# Side-chain swaps in an antibody against a Bacillota adhesin domain-containing protein

The target is an adhesin domain-containing protein from Bacillota, possibly a single domain of it.

Target sequence: MIDGNYNVILKTPMGAKKGELHLEATNDVLTGNITVGGKGTALENGTVSGDNFSFSGSLKSALGNITYDCSGTVEENALVATVKTKKGNFQLKGNRK

Starting antibody Fv, with heavy and light chains each numbered sequentially: VH: QVQLQQPGAELVMPGASVKLSCKASGYTFTDSLMHWVKQRPGEGLEWIGEIYTEDGIRNDNQKFKGKATLTVDKSSSTAYMQLSSLTSEDSAVYYCARESVDSLRTDFMDYWGQGTSVTVSS VL: DIQMTQSPSSLSASLGGKVTITCKASQDVSKWLAWYQHKPGKGPRLLIHYASRLQPGIPSRFSGSGSGRDYSFSISNLEPVDIATYYCLQYQLGATFGAGTKLELK

Co-folded model of the target and the binder:
């Protein structure tokens, strides 16, 4: 079960950024929100299969909205994911609160 | 002034474990990741892993899973690395190094300790 | 896993000269590439981060460049204090050091 709140670290070209990730699974549908740098948005198109998850979204930046696709896994208390954007792939790591 | 203090040397028995320390000062310990790096005599640098000091989020080099365990003690601003099941291949200098979180710069490991020399006796 | 191929493994150069060291990554690391100086008995010293950005306090005779998979590091006007081993480091996915380049003076 991947439901929960996670403290996360996102590795970006601007350095490591802390954040929070909230995940709620209902059957194969994943909902929740992600906050990085104090800015948060709801997850879009979330899916879950076993310990594997994916979702998408967009975040506002100084250069406009940046869309992303995130996919990863949760094993017990640890979250590992890749955030894919037009500007590159970034690593997201987290622990369940 | 940022400082990372490491003990100079550790002499340990084969098959035992050792817990190496890295005491930080001069900055906010919980705003950082602590990295650990190995160097065997006559060899290059090898990254072991990192730990986010606020929450314990780890990213380990696959090669060192099962060998190295990273932990922190926030109250003493100290990061630890435990090496288990020691063999002669673990004889090396081990460095800790800081990475800032939420920095405006793209720095990586910018401040380093002086290293702890671990010798596994035969 | 990202591999770093650093060359050459060793260099001899004259005082006042210039040397260039290269690193090639096994995949695009998007300038997430640092250069370190390491002298015996001391911790490594960060010289350059993000491929070309000099760390504060590092002399401008040190420089870096590159993008994608291919990166270069140069030292001009070589001084005796530059005798050391130099490493590149990718830090886009975990971290991987190159094998190092020993610099000696003739």
């Amino acid at each position: 079960m991947i439901d929960g709140n996670y403290n996360v670290i996102l590795k970006t070209p601007m350095g490591a950024k802390k954040g929070e990730l909230h995940l709620e699974a209902t059957n194969d549908v994943l909902t929740g929100n992600i906050t990085v740098g104090g800015k948060g948005t709801a997850l879009e198109n979330g899916t879950v299969s076993g310990d594997n998850f994916s979702f998408s979204g967009s975040l506002k930046s100084a250069l406009g909205n940046i869309t992303y696709d995130c996919s990863g896994t949760v094993e017990e208390n640890a979250l590992v994911a890749t955030v894919k954007t037009k500007k590159g792939n970034f690593q997201l790591k987290g622990n369940r609160k | 002034q940022v400082q990372l203090q490491q003990p100079g040397a550790e002499l340990v028995m084969p098959g035992a474990s050792v817990k190496l320390s890295c005491k930080a000062s001069g900055y906010t310990f919980t705003d950082s990741l602590m990295h650990w790096v190995k160097q065997r005599p006559g060899e290059g640098l090898e990254w072991i892993g990192e730990i986010y000091t606020e929450d314990g989020i780890r990213n380990d080099n696959q090669k060192f899973k099962g060998k190295a365990t990273l932990t922190v003690d926030k109250s003493s601003s100290t990061a630890y690395m435990q090496l288990s099941s020691l063999t002669s291949e673990d004889s090396a200098v081990y460095y800790c190094a800081r990475e800032s979180v939420d920095s405006l710069r793209t720095d990586f490991m910018d401040y380093w300790g002086q290293g702890t020399s671990v010798t596994v006796s035969s | 896993d990202i591999q770093m191929t650093q060359s050459p493994s060793s260099l001899s150069a004259s005082l006042g000269g210039k040397v260039t060291i290269t690193c090639k990554a096994s995949q695009d690391v998007s300038k997430w590439l640092a250069w370190y100086q390491h002298k015996p008995g001391k911790g490594p010293r960060l010289l350059i981060h993000y491929a070309s950005r000099l760390q504060p306090g590092i002399p401008s005779r040190f420089s870096g460049s590159g993008s994608g998979r291919d990166y270069s590091f140069s030292i001009s006007n070589l001084e005796p204090v530059d005798i050391a081993t130099y490493y590149c480091l990718q830090y886009q996915l975990g971290a991987t050091f190159g094998a190092g380049t020993k610099l000696e003076l003739k």

All structures and changes in binding described here were predicted by computation, and none was checked by measurement.

1. Heavy Y52T with heavy R58K was predicted to weaken binding greatly relative to the starting design. In CDR-H2, Y52 had rested against target I9, while R58 only grazed target K93. The model could not place the variant reliably. A short threonine may fail to cover I9, though the two swaps were not separated.

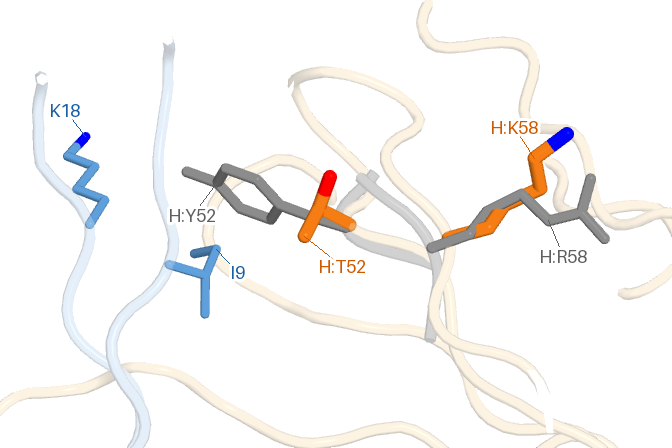
Heavy Y52T and R58K overlaid on the earlier pose near target I9 and K18, with old side chains gray, new ones orange and target residues blue. Each close-up shows one of several predicted models, with close polar atoms joined by dashes; the text counts only contacts that most of the models share.

2. Heavy L33N, Y52F and R58L together made binding far less likely, by the model, and left the binding position uncertain. Phenylalanine kept the ring that had met target I9, but asparagine put a polar group in CDR-H1, where L33 had brushed target K11 and A16. Leucine also removed a charge near target K93. No single swap could be blamed.

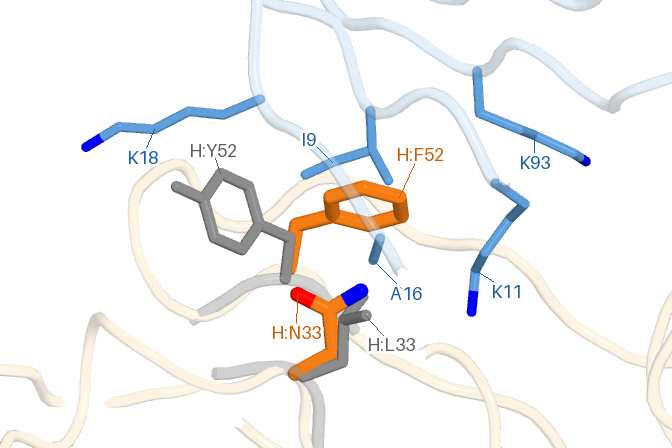
Heavy Y52F and L33N overlaid on the earlier pose, with target I9, K11, A16, K18 and K93.

3. Light G94N alone badly underperformed the starting design in silico. This CDR-L3 glycine had made no lasting contact with the target, and the variant yielded no dependable complex, so contacts did not explain the drop.

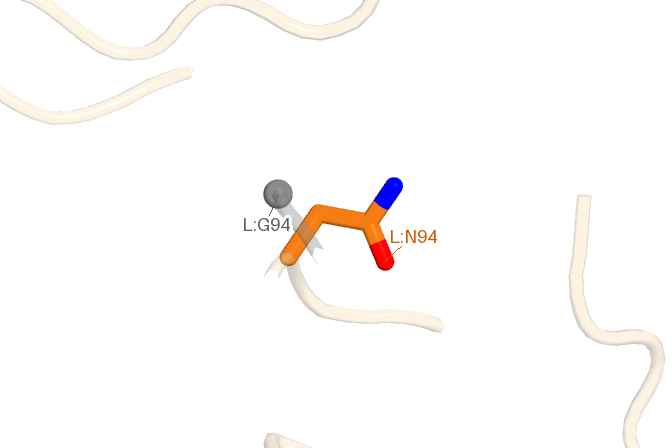
Light G94N, with no target residue near enough to draw.

4. Light G94N, now joined by heavy D55N and D107S, was predicted to strengthen binding, and all three swaps were carried forward. In CDR-H2, N55 gave up the aspartate's hydrogen bond to target N7 but still lay against it and kept a backbone hydrogen bond to target N95. Heavy position 107 had no stable target contact before or after. Light N94 just reached target Q91, and light L93 gained a backbone hydrogen bond to that residue, while heavy G56 lost its own to target N95. Since G94N had fared poorly alone, the gain apparently depended on one or both heavy swaps, each of which removed a negative charge.

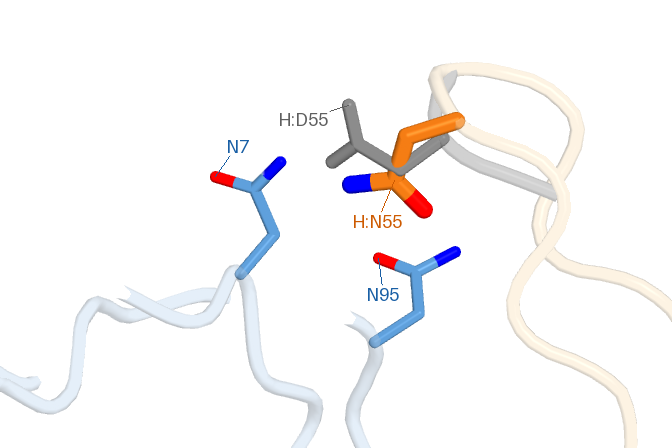
Heavy D55N beside target N7 and N95.

5. With heavy Y52D and I57S, the antibody was much less likely to bind, by the model, than the best design so far. Y52 had covered target I9, and I57 had nestled among target N7, V8, K93, G94 and N95. No trustworthy complex emerged. Small polar side chains probably could not replace the hydrophobic surface that these two residues laid across the target's strands.

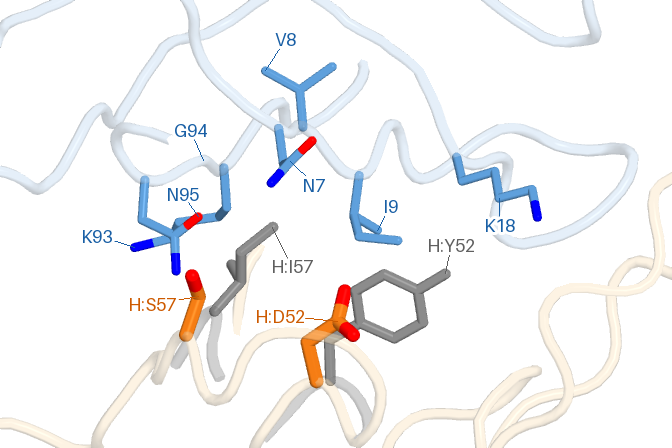
Heavy I57S and Y52D overlaid on the earlier pose, with target N7, V8, I9, K18, K93, G94 and N95.

6. Heavy I57V, heavy E99L and light L93I underperformed by a wide margin in silico, with no settled binding position. Valine shortened the side chain lying on the target's strands, and isoleucine added branching beside the light backbone that bonded to target Q91. In CDR-H3, leucine could not continue E99's salt bridge with target K11. That was the sharpest chemical change, but its effect was not isolated.

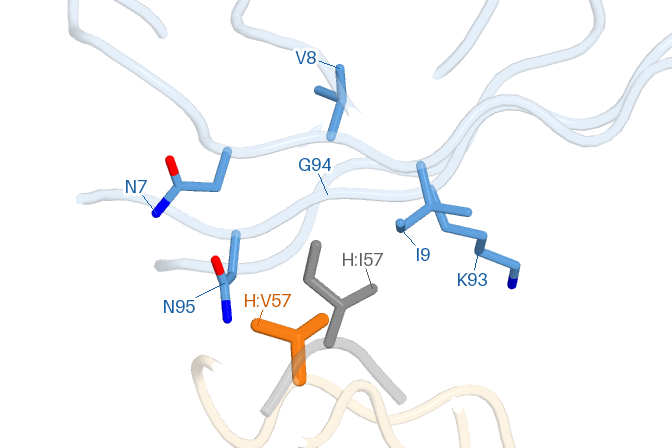
Heavy I57V overlaid on the earlier pose among target N7, V8, I9, K93, G94 and N95.

7. The single swap heavy D102A was predicted to weaken binding sharply. This CDR-H3 aspartate had paired backbone to backbone with target A16, hydrogen-bonded to the backbone of target K18 and leaned against that lysine. Alanine can still make backbone bonds, yet the model found no convincing complex. The aspartate side chain therefore seemed to help hold the loop along this strand.

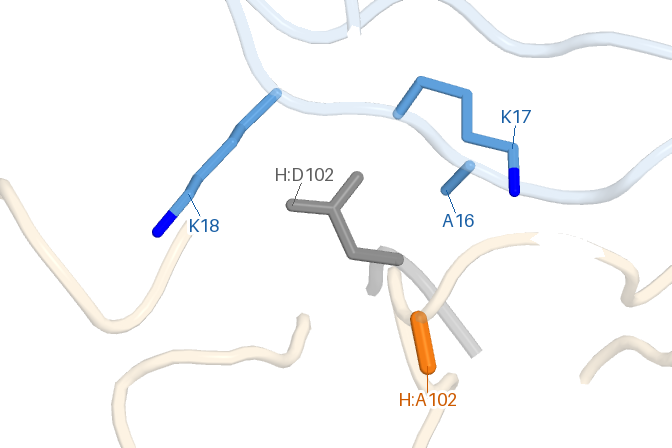
Heavy D102A overlaid on the earlier pose beside target A16, K17 and K18.

8. Pairing heavy V101N with light Y50N left the design far less likely to bind, by the model, and its placement unresolved. V101 had sat among target I9, A16, K17 and K18, while Y50 in CDR-L2 had rested on target P13. Both patches offer hydrocarbon surface, so a polar amide plausibly suited one or both poorly.

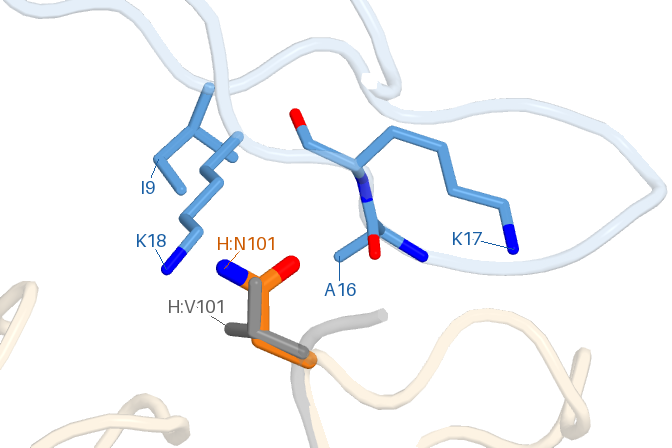
Heavy V101N overlaid on the earlier pose, with target I9, A16, K17 and K18.

9. Heavy Y52M plus E99D heavily underperformed the best design so far in silico. Methionine replaced the ring against target I9 with a flexible hydrophobic chain. Aspartate kept the charge of E99 but shortened its reach toward target K11. Without a reliable structure, neither swap could be singled out.

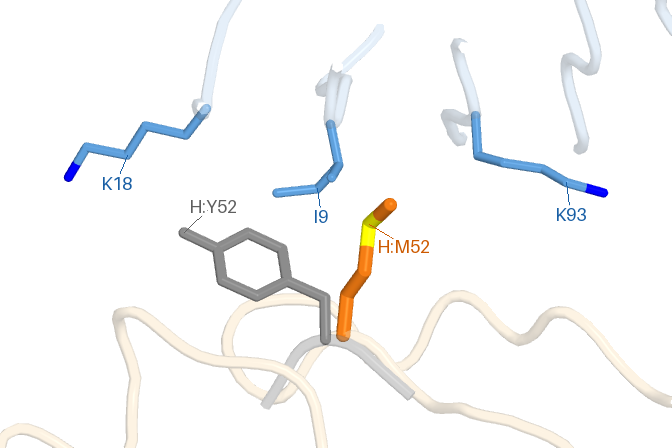
Heavy Y52M overlaid on the earlier pose near target I9, K18 and K93.

10. A large loss of binding was predicted for heavy N55D, S100N and D102E, which could not be positioned with confidence. The first swap restored the starting charge beside target N7 and N95, and the second enlarged a residue that had skimmed target A16. The third lengthened the aspartate bonded to the backbone of target K18. That bond may need exact reach as well as an acid, although the other swaps clouded the inference.

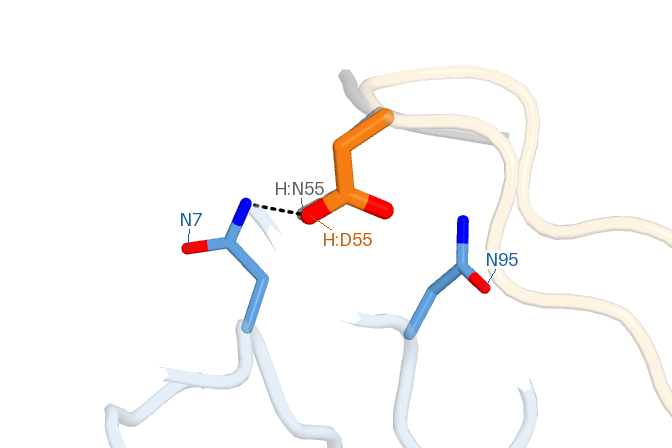
Heavy N55D beside target N7 and N95.

11. Heavy T106S greatly outperformed the best design so far in silico and took its place. The CDR-H3 threonine had made only glancing contact with target M14 and G15. Serine settled against M14 and hydrogen-bonded to the backbone of target P13, while light L93 lost its backbone bond to target Q91. Shedding a methyl group while keeping the hydroxyl probably let the residue fit closer to this target loop.

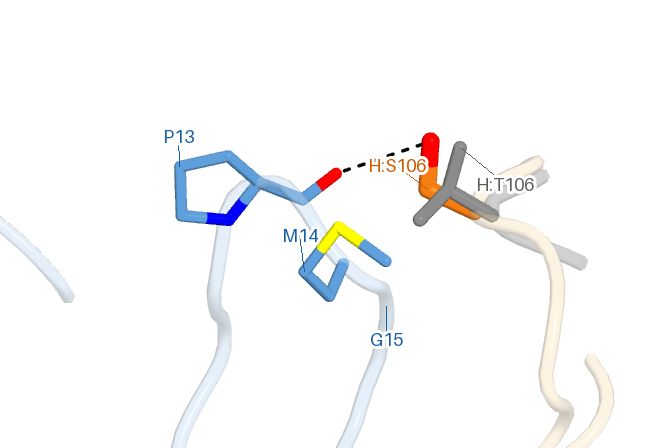
Heavy T106S next to target P13, M14 and G15.

12. Heavy I57L, D102I and S106T made binding much less likely, by the model, and no credible complex formed. Leucine reshaped the side chain between target N7 and N95, and isoleucine removed the carboxylate beside target K18. Threonine put back the methyl group near target P13 and M14. The result agreed with the earlier single swaps at 102 and 106, so it revealed little about leucine at 57.

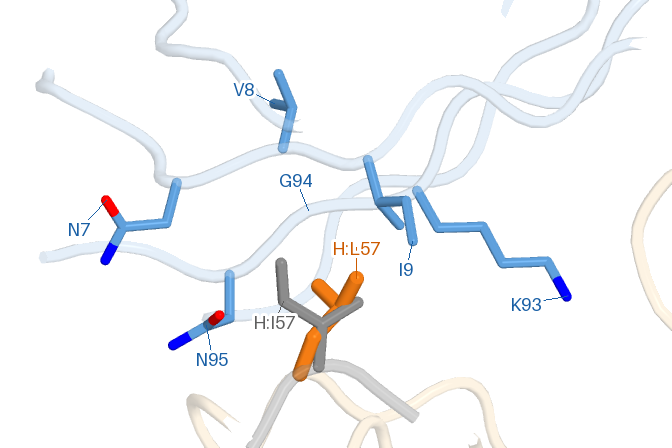
Heavy I57L among target N7, V8, I9, K93, G94 and N95.

13. Heavy F108L with light S30F was predicted to strengthen binding, and both were kept. In CDR-L1, S30 had made no sustained contact, whereas phenylalanine reached target K87 and G88. Heavy 108 stayed at the fringe, its faint contact shifting from target K11 to P13 and G15. Heavy L33 closed in on target K11 and A16, and heavy E50 on K11. Heavy I57 drew away from target N7, and light L93 from target Q91. The added aromatic contact may have helped, as may repacking around the smaller leucine.

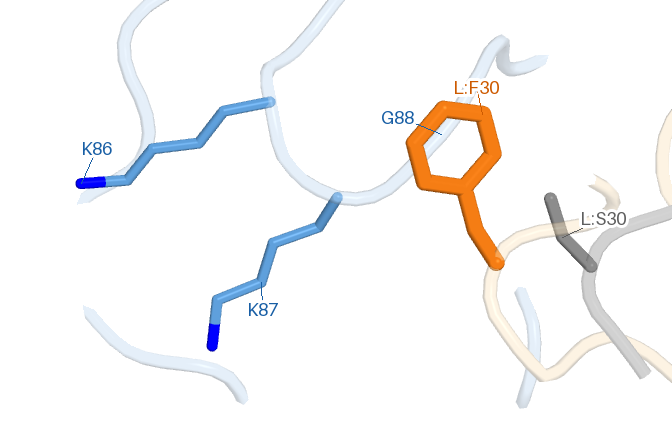
Light S30F near target K86, K87 and G88.

14. Heavy G56N, light K31G and light W32M outperformed the best design so far in silico and were carried forward. G56 had scarcely met target N95, but N56 formed a backbone hydrogen bond to it, and heavy N55 and I57 came against target N7. Light M32 kept the tryptophan's contacts with target T12, P13 and F90, giving up the one with K11 and a hydrogen bond to the K87 backbone. Light F30 moved from target K87 to N89, and heavy L33 and E50 lost close packing with target K11. Light 31 stayed off the interface, though removing its positive charge might suit a lysine-rich target. The credit could not be divided.

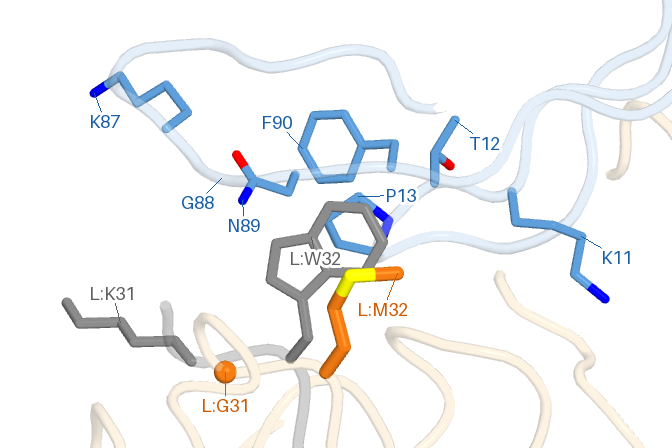
Light W32M and K31G, with target K11, T12, P13, K87, G88, N89 and F90.

15. Heavy Y52M, this time alone, left predicted binding about the same and was not kept. Methionine lay against target I9 as tyrosine had. Heavy I57 gained contact with I9 as heavy V101 lost it, and heavy E54 formed a salt bridge with target K18 as heavy D102 lost its packing there. A ring was evidently dispensable here. This cast suspicion on E99D in design 9, although the background had since changed.

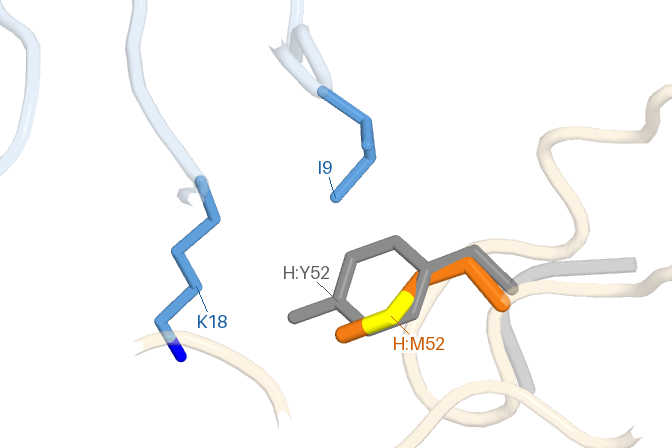
Heavy Y52M beside target I9 and K18.

16. With heavy S100D, the design was about as likely to bind as before, by the model, so serine stayed. Both residues only brushed target A16, and the new acid found no partner. Neighboring heavy E99 lost its salt bridge with target K11 at no evident cost, suggesting that this bridge was not essential in this background.

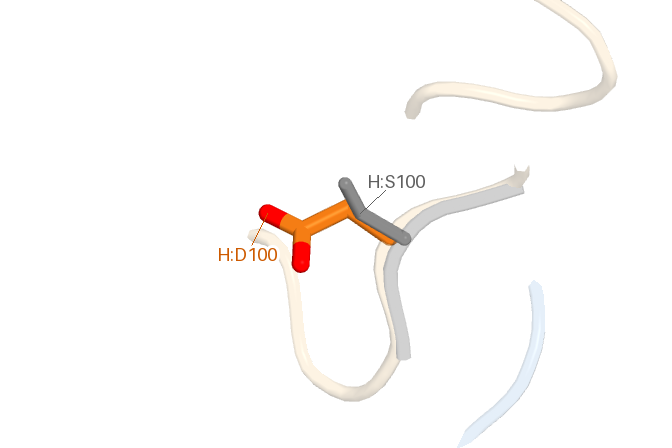
Heavy S100D, with no target residue within drawing range.

17. Heavy N59R performed on a par with the best design so far in silico and was set aside. The CDR-H2 asparagine had hydrogen-bonded to target Q91 and K93. Arginine lost those bonds, still lay along K93 and reached target K11, bringing like charges together. Heavy R58 gained a backbone hydrogen bond to target K93, while heavy N55 slipped off target N7 and light N94 lost a hydrogen bond to target Q91. Gains and losses appeared to cancel.

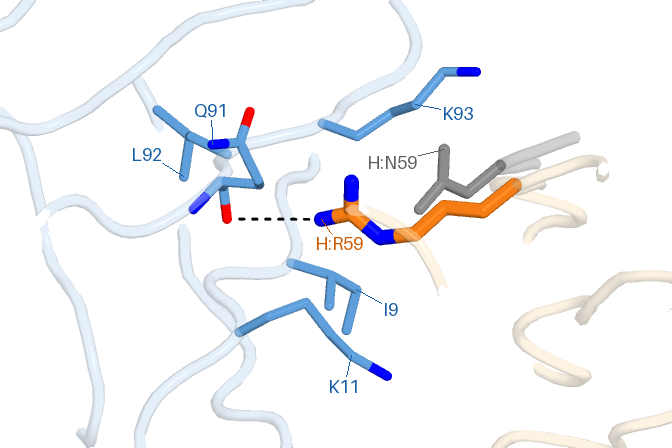
Heavy N59R with target I9, K11, Q91, L92 and K93.

18. Heavy L33S with H35F was predicted to weaken binding severely, leaving the complex ill-defined. L33 had rested against target A16, and H35 had been at the edge of target K11. Serine removed hydrophobic bulk, while phenylalanine brought a larger, nonpolar ring toward the lysine. As in design 2, a polar residue at 33 accompanied a steep drop, but it was never tried alone.

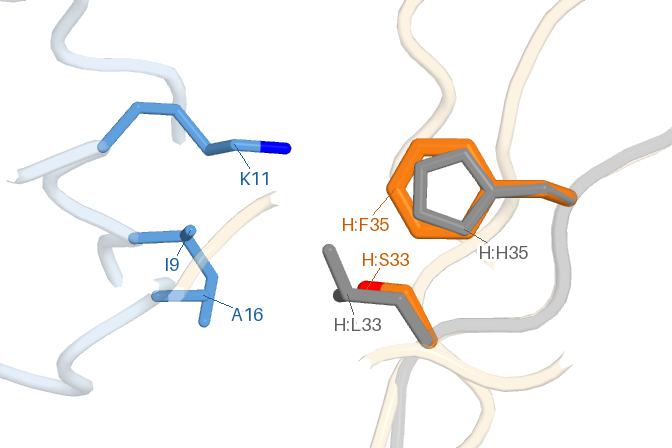
Heavy L33S and H35F overlaid on the earlier pose near target I9, K11 and A16.

The best overall was design 14, which had a confidently modelled interface and far outperformed the start in silico. It carried heavy D55N, G56N, T106S, D107S and F108L, and light S30F, K31G, W32M and G94N.

Final sequence: VH: QVQLQQPGAELVMPGASVKLSCKASGYTFTDSLMHWVKQRPGEGLEWIGEIYTENNIRNDNQKFKGKATLTVDKSSSTAYMQLSSLTSEDSAVYYCARESVDSLRSSLMDYWGQGTSVTVSS VL: DIQMTQSPSSLSASLGGKVTITCKASQDVFGMLAWYQHKPGKGPRLLIHYASRLQPGIPSRFSGSGSGRDYSFSISNLEPVDIATYYCLQYQLNATFGAGTKLELK

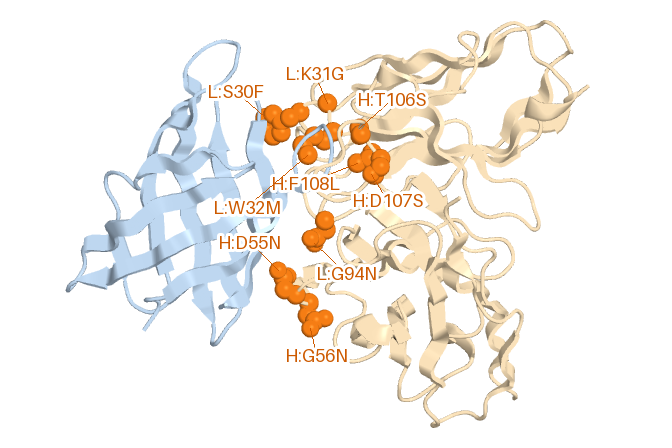
The final complex, with the target pale blue, the antibody pale orange and side chains that differ from the start as orange spheres.

For this target, the predictions favored a CDR-H3 fitted closely along target P13 to K18. The clearest evidence, from single swaps, supported aspartate at heavy 102 beside the K18 backbone and a small serine at heavy 106 against M14. Heavy E50 and E99 supplied acids for target K11, while heavy N55, N56 and N59 and light N94 made hydrogen bonds around target Q91, K93 and N95.

Hydrophobic side chains carried much of the remaining modelled interface. Heavy L33 and V101 met target A16, heavy I57 spanned the strands at N7 and K93, and either tyrosine or methionine at heavy 52 covered I9. Light M32 and Y50 met target P13, and light F30 extended the contact to G88 and N89.

The predictions argued against alanine at heavy 102 and threonine at heavy 106. Less firmly, since those swaps came in groups, they disfavored small or polar replacements at the hydrophobic positions and shortening or neutralizing heavy E99. Extra charge at heavy 59 or 100 brought no predicted gain, and light N94 was favored only in combination with other swaps.